The binder covered a helical surface on Cmr5, a type III-B CRISPR-associated protein from Emticicia. The patch was largely hydrophobic, with several acidic side chains alongside. All the structures and binding effects described here were inferred by computation, and none was observed experimentally.

Target sequence: MRAINQLLIPANEALKNAHIVANGIVEKGVIEGHIAGFGAMVINIDLLPTVAVYMEDENRRKVIDAIARTLNSSDNRDKLFEKIMDAEGQTVSAKRLLKEKVMNASVALKMMIRTYKINKNNE

Starting binder, an 86-residue minibinder: MTKKVRELIIKALVVIVQTAPILAGKIAEKEGLTPAQEAKVNKDLVAELTDQFLSEYRRRKNAGEDPEKVAAELLKQLQALLKAVQ

In silico complex, binder last:
Amino acid sequence: MRAINQLLIPANEALKNAHIVANGIVEKGVIEGHIAGFGAMVINIDLLPTVAVYMEDENRRKVIDAIARTLNSSDNRDKLFEKIMDAEGQTVSAKRLLKEKVMNASVALKMMIRTYKINKNNE
Amino acid sequence: MTKKVRELIIKALVVIVQTAPILAGKIAEKEGLTPAQEAKVNKDLVAELTDQFLSEYRRRKNAGEDPEKVAAELLKQLQALLKAVQ
């Protein structure tokens, strides 16, 4: 999708700034499966509950932070959560637009994290 | 919203996500549902519980109640539901 292609550079920067990757490798605690699992969970239980589940977990909340930063470099997971909460009280089209933007960012992150080496260090 | 209210709302939504599959499983056993039908029931329960939670939170906040107290009370109600069905 053309919208996702425009997000690839911001998504790569977001992976760094959300501390998912450093020095060309995926940091301990967040894996490609967490990013891929986000989209599937949104399909299964919708956007707001999914974001809440991710936000509760210390590692998965980095995915929400990366999504927020992909859409707006000055954003963060807390601000994005509040935007999603606010959209729940708005029109169907506003909710749908925000959900589409979040989903596109998650796909861009999924594409970009595949370009990084996996952390092989002991826990 | 404050950090504390945000944390309470997140916890409440997580409890909803934990509660829905338990209820869906009980319904599926009683009604002989397929796994696909059970998954649909789960999704619908998450949506309904979420809608009820948010509607009540907003109604009480807009009526002038303290958002932190409202969120905490609604979280306790959801936790009691989870405990009751486990």
């Amino acid at each position: 999708m053309r919208a996702i292609n425009q997000l690839l550079i911001p998504a790569n920067e977001a992976l760094k700034n959300a501390h998912i990757v450093a020095n060309g490798i995926v940091e301990k605690g967040v894996i490609e499966g967490h990013i891929a699992g986000f989209g599937a969970m949104v399909i299964n239980i919708d956007l707001l509950p999914t974001v809440a589940v991710y936000m509760e977990d210390e590692n998965r909340r980095k995915v929400i932070d990366a999504i927020a930063r992909t859409l707006n470099s000055s954003d963060n997971r807390d601000k994005l959560f509040e935007k999603i909460m606010d959209a729940e009280g708005q029109t169907v089209s506003a909710k749908r637009l925000l959900k589409e933007k979040v989903m596109n960012a998650s796909v861009a992150l999924k594409m970009m994290i595949r370009t990084y080496k996996i952390n092989k260090n002991n826990e | 919203m404050t950090k504390k209210v945000r944390e309470l709302i997140i916890k409440a939504l997580v409890v909803i996500v934990q509660t829905a599959p338990i209820l869906a499983g009980k319904i599926a056993e009683k009604e002989g549902l397929t796994p696909a039908q059970e998954a649909k029931v789960n999704k619908d329960l998450v949506a309904e519980l979420t809608d009820q939670f948010l509607s009540e939170y907003r109604r009480r906040k807009n009526a002038g109640e303290d958002p932190e107290k409202v969120a905490a009370e609604l979280l306790k109600q959801l936790q009691a539901l989870l405990k009751a069905v486990q």

The binder's first helix laid I9, I10, L13, V14 and V17 against this patch, while its second contributed K43, V46, L54 and R58. Each variant was built on the best design so far, the working design, and compared with it.

## P21Q and A72S

Bearing the P21Q and A72S substitutions, the binder was predicted to bind the target more strongly. Neither position, in helices 1 and 3 respectively, made steady target contact before or after. Replacing a proline may have steadied the first helix, but the two effects could not be separated. Both substitutions entered the working design.

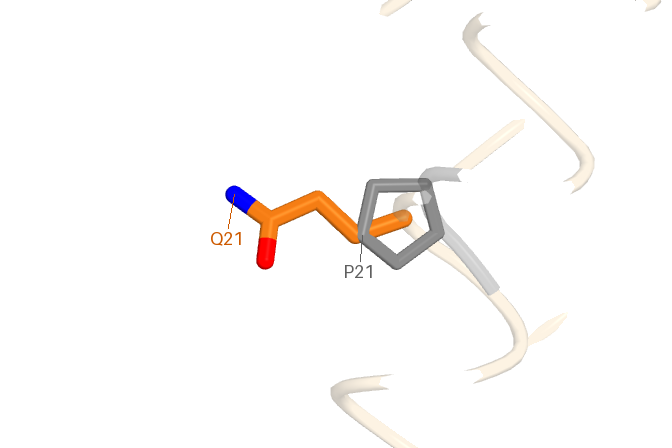
P21Q, with no target residue near enough to draw; close-ups show old side chains in gray, new ones in orange and target residues in blue. Dashes in these pictures mark polar contacts in a single prediction; the discussion ignores those that don't recur across predictions.

## I10A and R58Y

I10A with R58Y rendered the binder far less potent in the prediction, and both were dropped. I10 had packed against target A52, M55, E56 and F81, whereas alanine reached only F81. Y58 kept the arginine's hydrogen bond to the target M85 backbone but packed on M85 instead of E88. Lost hydrophobic packing at position 10 was a plausible cause, although Y58 may have contributed.

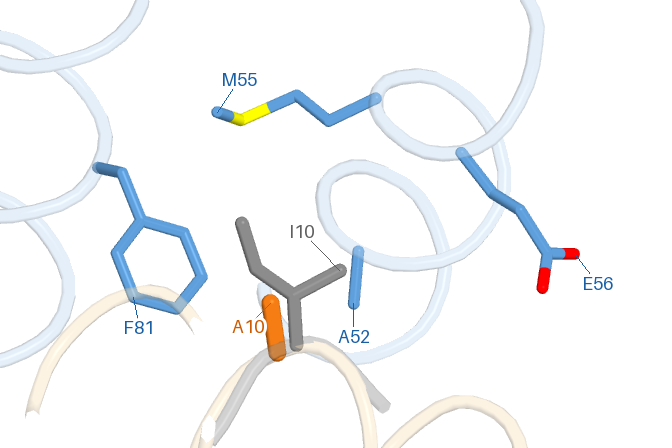
I10A beside target A52, M55, E56 and F81.

## V14R and K43T

As a result of V14R and K43T, computed affinity decreased, and the pair was discarded. R14 added target A52 to the valine's contacts with V53 and E56, but formed no salt bridge, and binder I10 lost touch with E56. K43 had hydrogen-bonded to the target I43 backbone and packed on N44; threonine bonded to the N44 backbone instead. Crowding at position 14 or the shorter reach at 43 could have been responsible.

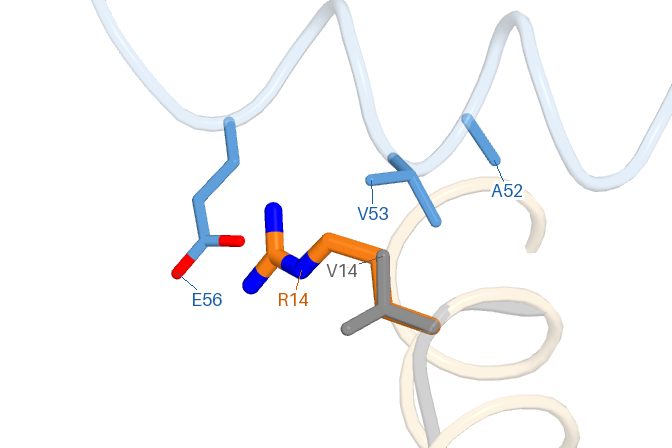
V14R beside target A52, V53 and E56.

## M1L and V14I

The variant with M1L and V14I was expected to bind more weakly than the working design and was set aside. At the binder's N-terminus, leucine kept target E82 but exchanged M85 for F81. I14, like the arginine before it, gained target A52 while binder I10 lost E56; binder L54 also lost target L48. The repetition suggested limited room at position 14, though neither substitution there was tested alone.

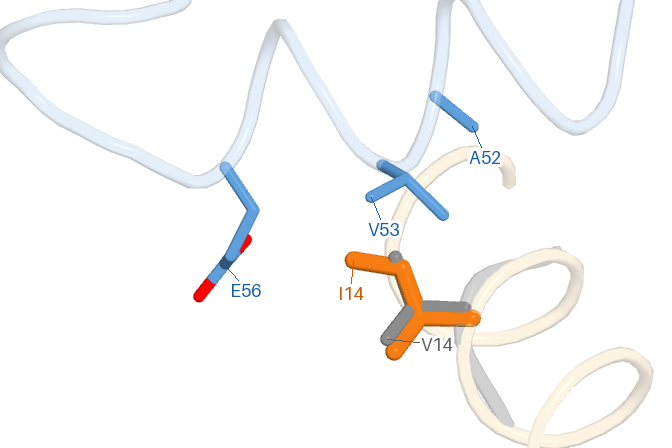
V14I beside target A52, V53 and E56.

## Q86A

With Q86A, the binder's predicted binding strength was essentially unchanged. Neither side chain at this C-terminal position engaged the target steadily, so the working design kept its glutamine.

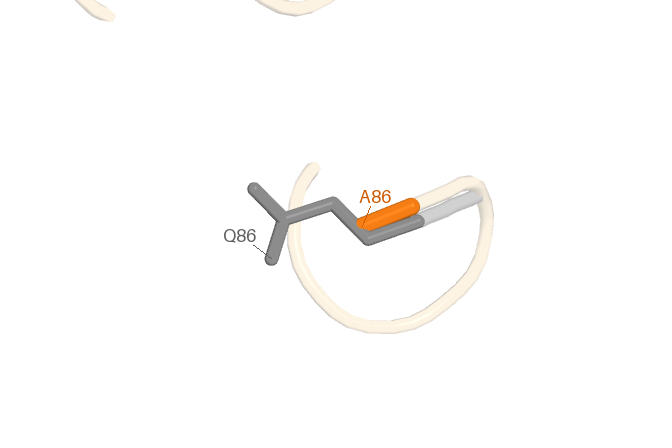
Q86A, with no target residue near enough to draw.

## V17I and V46I

Together, V17I and V46I left the binder less potent in the model, and neither was retained. I17 stayed on target I45 but traded V53 for P49, while I46 kept the valine's contacts with I45 and P49. Binder V14 lost target V53, and binder L54 lost target L48. Two larger side chains converging on the same spot may have disturbed the neighboring packing.

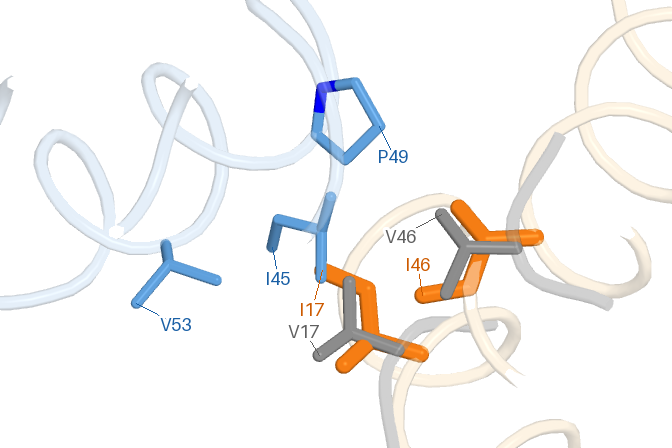
V17I and V46I beside target I45, P49 and V53.

## V17I and R58D

With V17I and R58D, predicted affinity fell sharply, and the working design stood. I17 again moved from target V53 to P49. D58 made no steady contact, giving up both the hydrogen bond to the target M85 backbone and the packing on E88. A short carboxylate was probably ill suited to this acidic neighborhood, but V17I could have shared the blame.

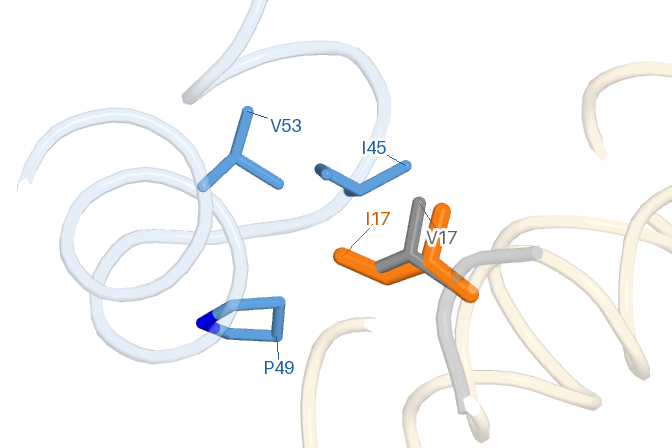
V17I beside target I45, P49 and V53.

## M1W and L13W

The M1W and L13W variant was expected to bind far more weakly and was rejected. M1 had rested on target E82 and M85, and L13 had sat centrally against L48, A52 and F81. The new complex could not be modelled reliably, so its contacts were unknown. An indole may simply have been too large for position 13, though the tryptophan at position 1 could not be excluded.

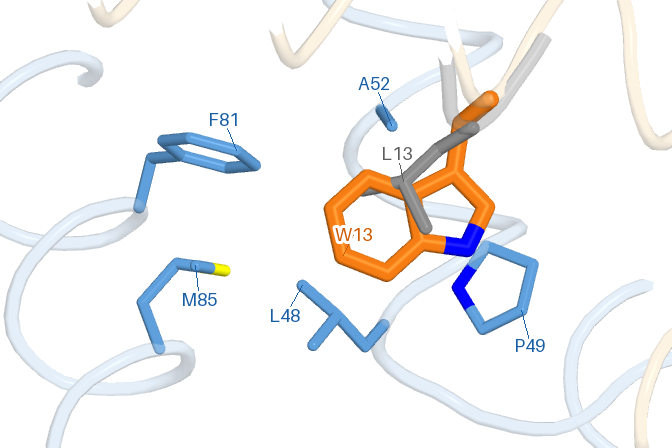
L13W beside target L48, P49, A52, F81 and M85.

## Q37E and A84K

Bearing Q37E and A84K, the binder was computed to bind more strongly, and both were carried forward. These positions, in helices 2 and 3, had no steady target contact in either design. Charged side chains can favor a soluble, well-formed helical bundle, but the contacts did not explain the gain.

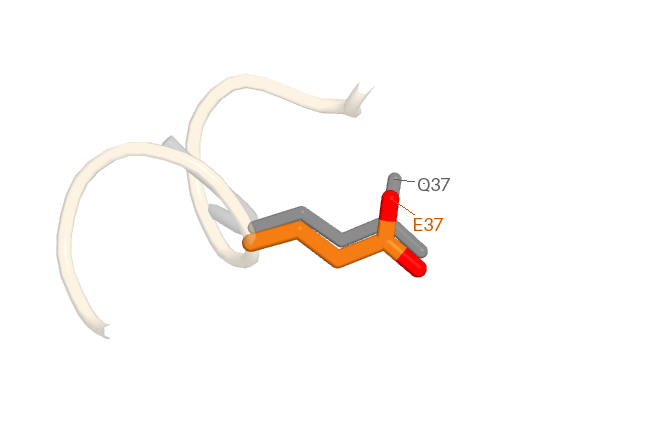
Q37E, with no target residue near enough to draw.

## L23K

L23K on its own made the binder more potent in the prediction and joined the working design. Neither leucine nor lysine at this helix 1 position held a contact with the target. The benefit was presumably indirect, perhaps from exchanging a hydrophobic side chain for one better suited to solvent.

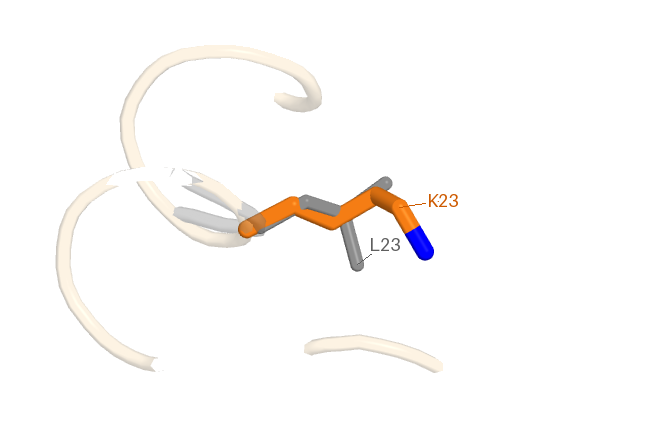
L23K, with no target residue near enough to draw.

## L13F

After L13F, computed affinity held, and leucine was retained. The phenyl ring kept target L48 and A52 and exchanged F81 for P49, while binder R58 lost its contacts with target M85 and E88. Position 13 evidently accommodated a modest aromatic, and the R58 contacts appeared dispensable in this setting.

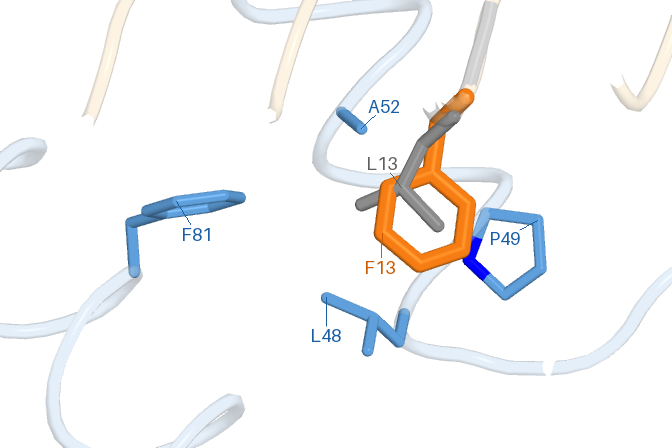
L13F beside target L48, P49, A52 and F81.

## R6E

The R6E variant was expected to bind about as tightly as the working design and was not adopted. R6, in helix 1, had formed salt bridges with target D78 and E82. Glutamate still packed on D78 and F81 but brought a like charge close to D78, and binder M1 lost target E82. Binder K3, however, formed a new salt bridge with D78, which may have cushioned the charge reversal.

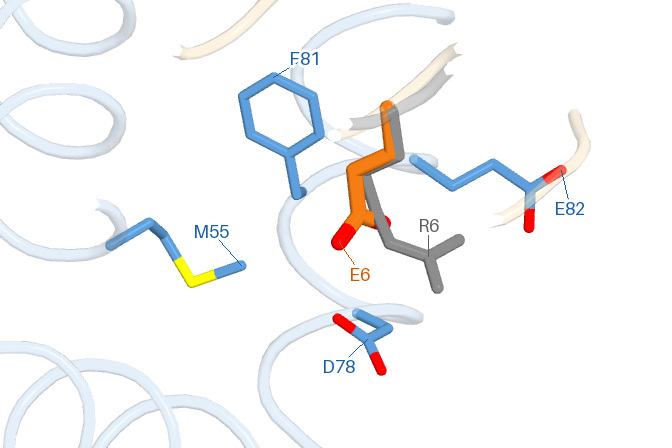
R6E beside target M55, D78, F81 and E82.

## M1Y and L54I

Carrying M1Y and L54I, the binder showed much the same predicted strength, and neither was kept. Y1 preserved the packing on target E82 and M85 and added a hydrogen bond to D86. I54 touched target L48 as well as M85 and E88. Binder Y57 gained target M85, while binder R58 lost E88. The added contacts brought no net benefit.

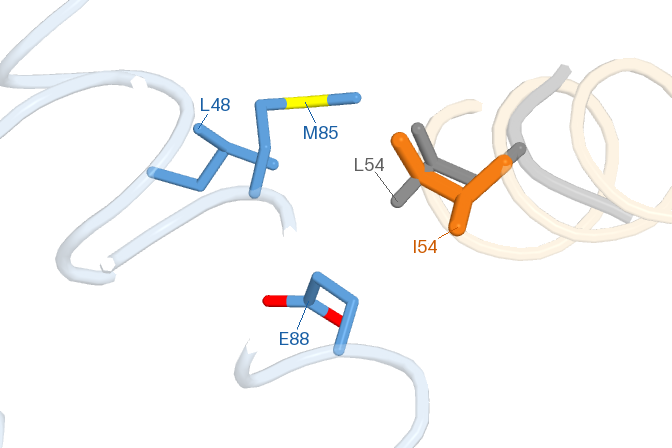
L54I beside target L48, M85 and E88.

## T19I

T19I left the binder about equally potent in the model. This helix 1 position had no steady target contact with either side chain, and the threonine stayed.

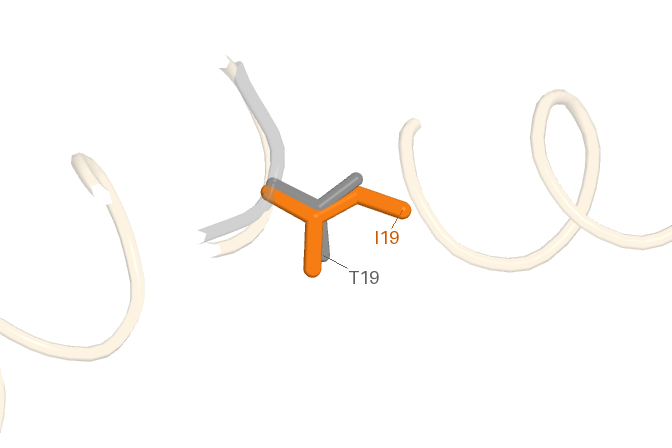
T19I, with no target residue near enough to draw.

## V17Y

With V17Y, predicted affinity held, and valine remained in place. Tyrosine kept target I45 and V53 and extended to M41, while binder R58 lost target M85 and E88. Position 17 thus tolerated bulk, so size alone was an unlikely explanation for the setbacks involving isoleucine.

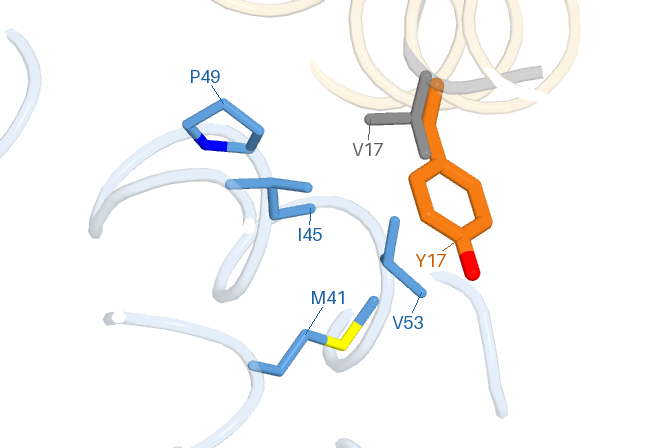
V17Y beside target M41, I45, P49 and V53.

## I10V and N42Y

The variant with I10V and N42Y was expected to bind about as tightly, and was not taken up. V10 lost target M55 but, unlike alanine, kept A52 and E56 along with F81. In helix 2, N42 had only grazed target I45, whereas tyrosine packed against it. Either both substitutions were mild or their effects offset each other.

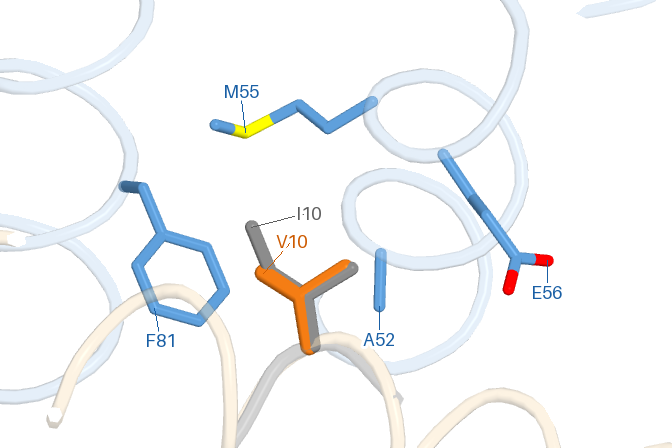
I10V beside target A52, M55, E56 and F81.

## What the predictions favored

The best design overall carried P21Q, L23K, Q37E, A72S and A84K. It had a confidently modelled interface and was predicted to bind far better than the start.

Final sequence: MTKKVRELIIKALVVIVQTAQIKAGKIAEKEGLTPAEEAKVNKDLVAELTDQFLSEYRRRKNAGEDPEKVASELLKQLQALLKKVQ

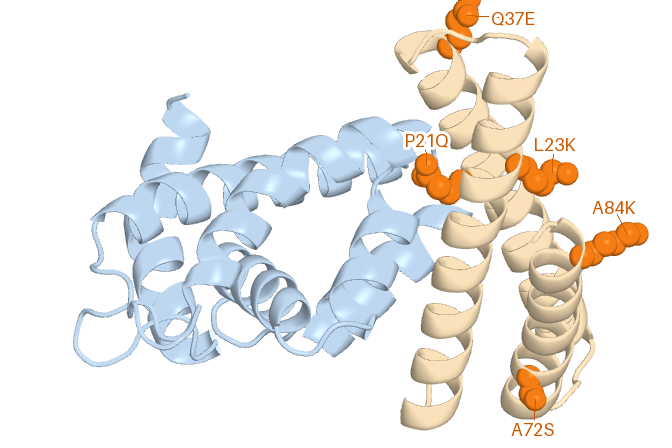
The final complex, with the target in pale blue, the binder in pale orange and side chains that differ from the start as orange spheres.

Every retained substitution placed a polar or charged residue away from the interface, and only L23K was tested alone. The interface itself was carried by binder I9, I10, L13, V14 and V17, with V46 and L54, covering target I45, L48, P49, A52, V53, M55, F81 and M85. Around them, binder R6 paired with target D78 and E82, and binder K43 and R58 bonded to the target backbone.

The predictions favored keeping that aliphatic face: isoleucine or possibly valine at binder position 10, leucine or phenylalanine at 13, and valine at 14 and 46, with valine or tyrosine at 17. Lysine at 43 and arginine at 58 remained the safest choices, while the charge at 6 was negotiable. On the evidence of paired substitutions, they argued against alanine at 10, tryptophan at 13, larger residues at 14, isoleucine at 17 and 46, and aspartate or tyrosine at 58. What they favored was the original snug packing, presented on a more polar scaffold.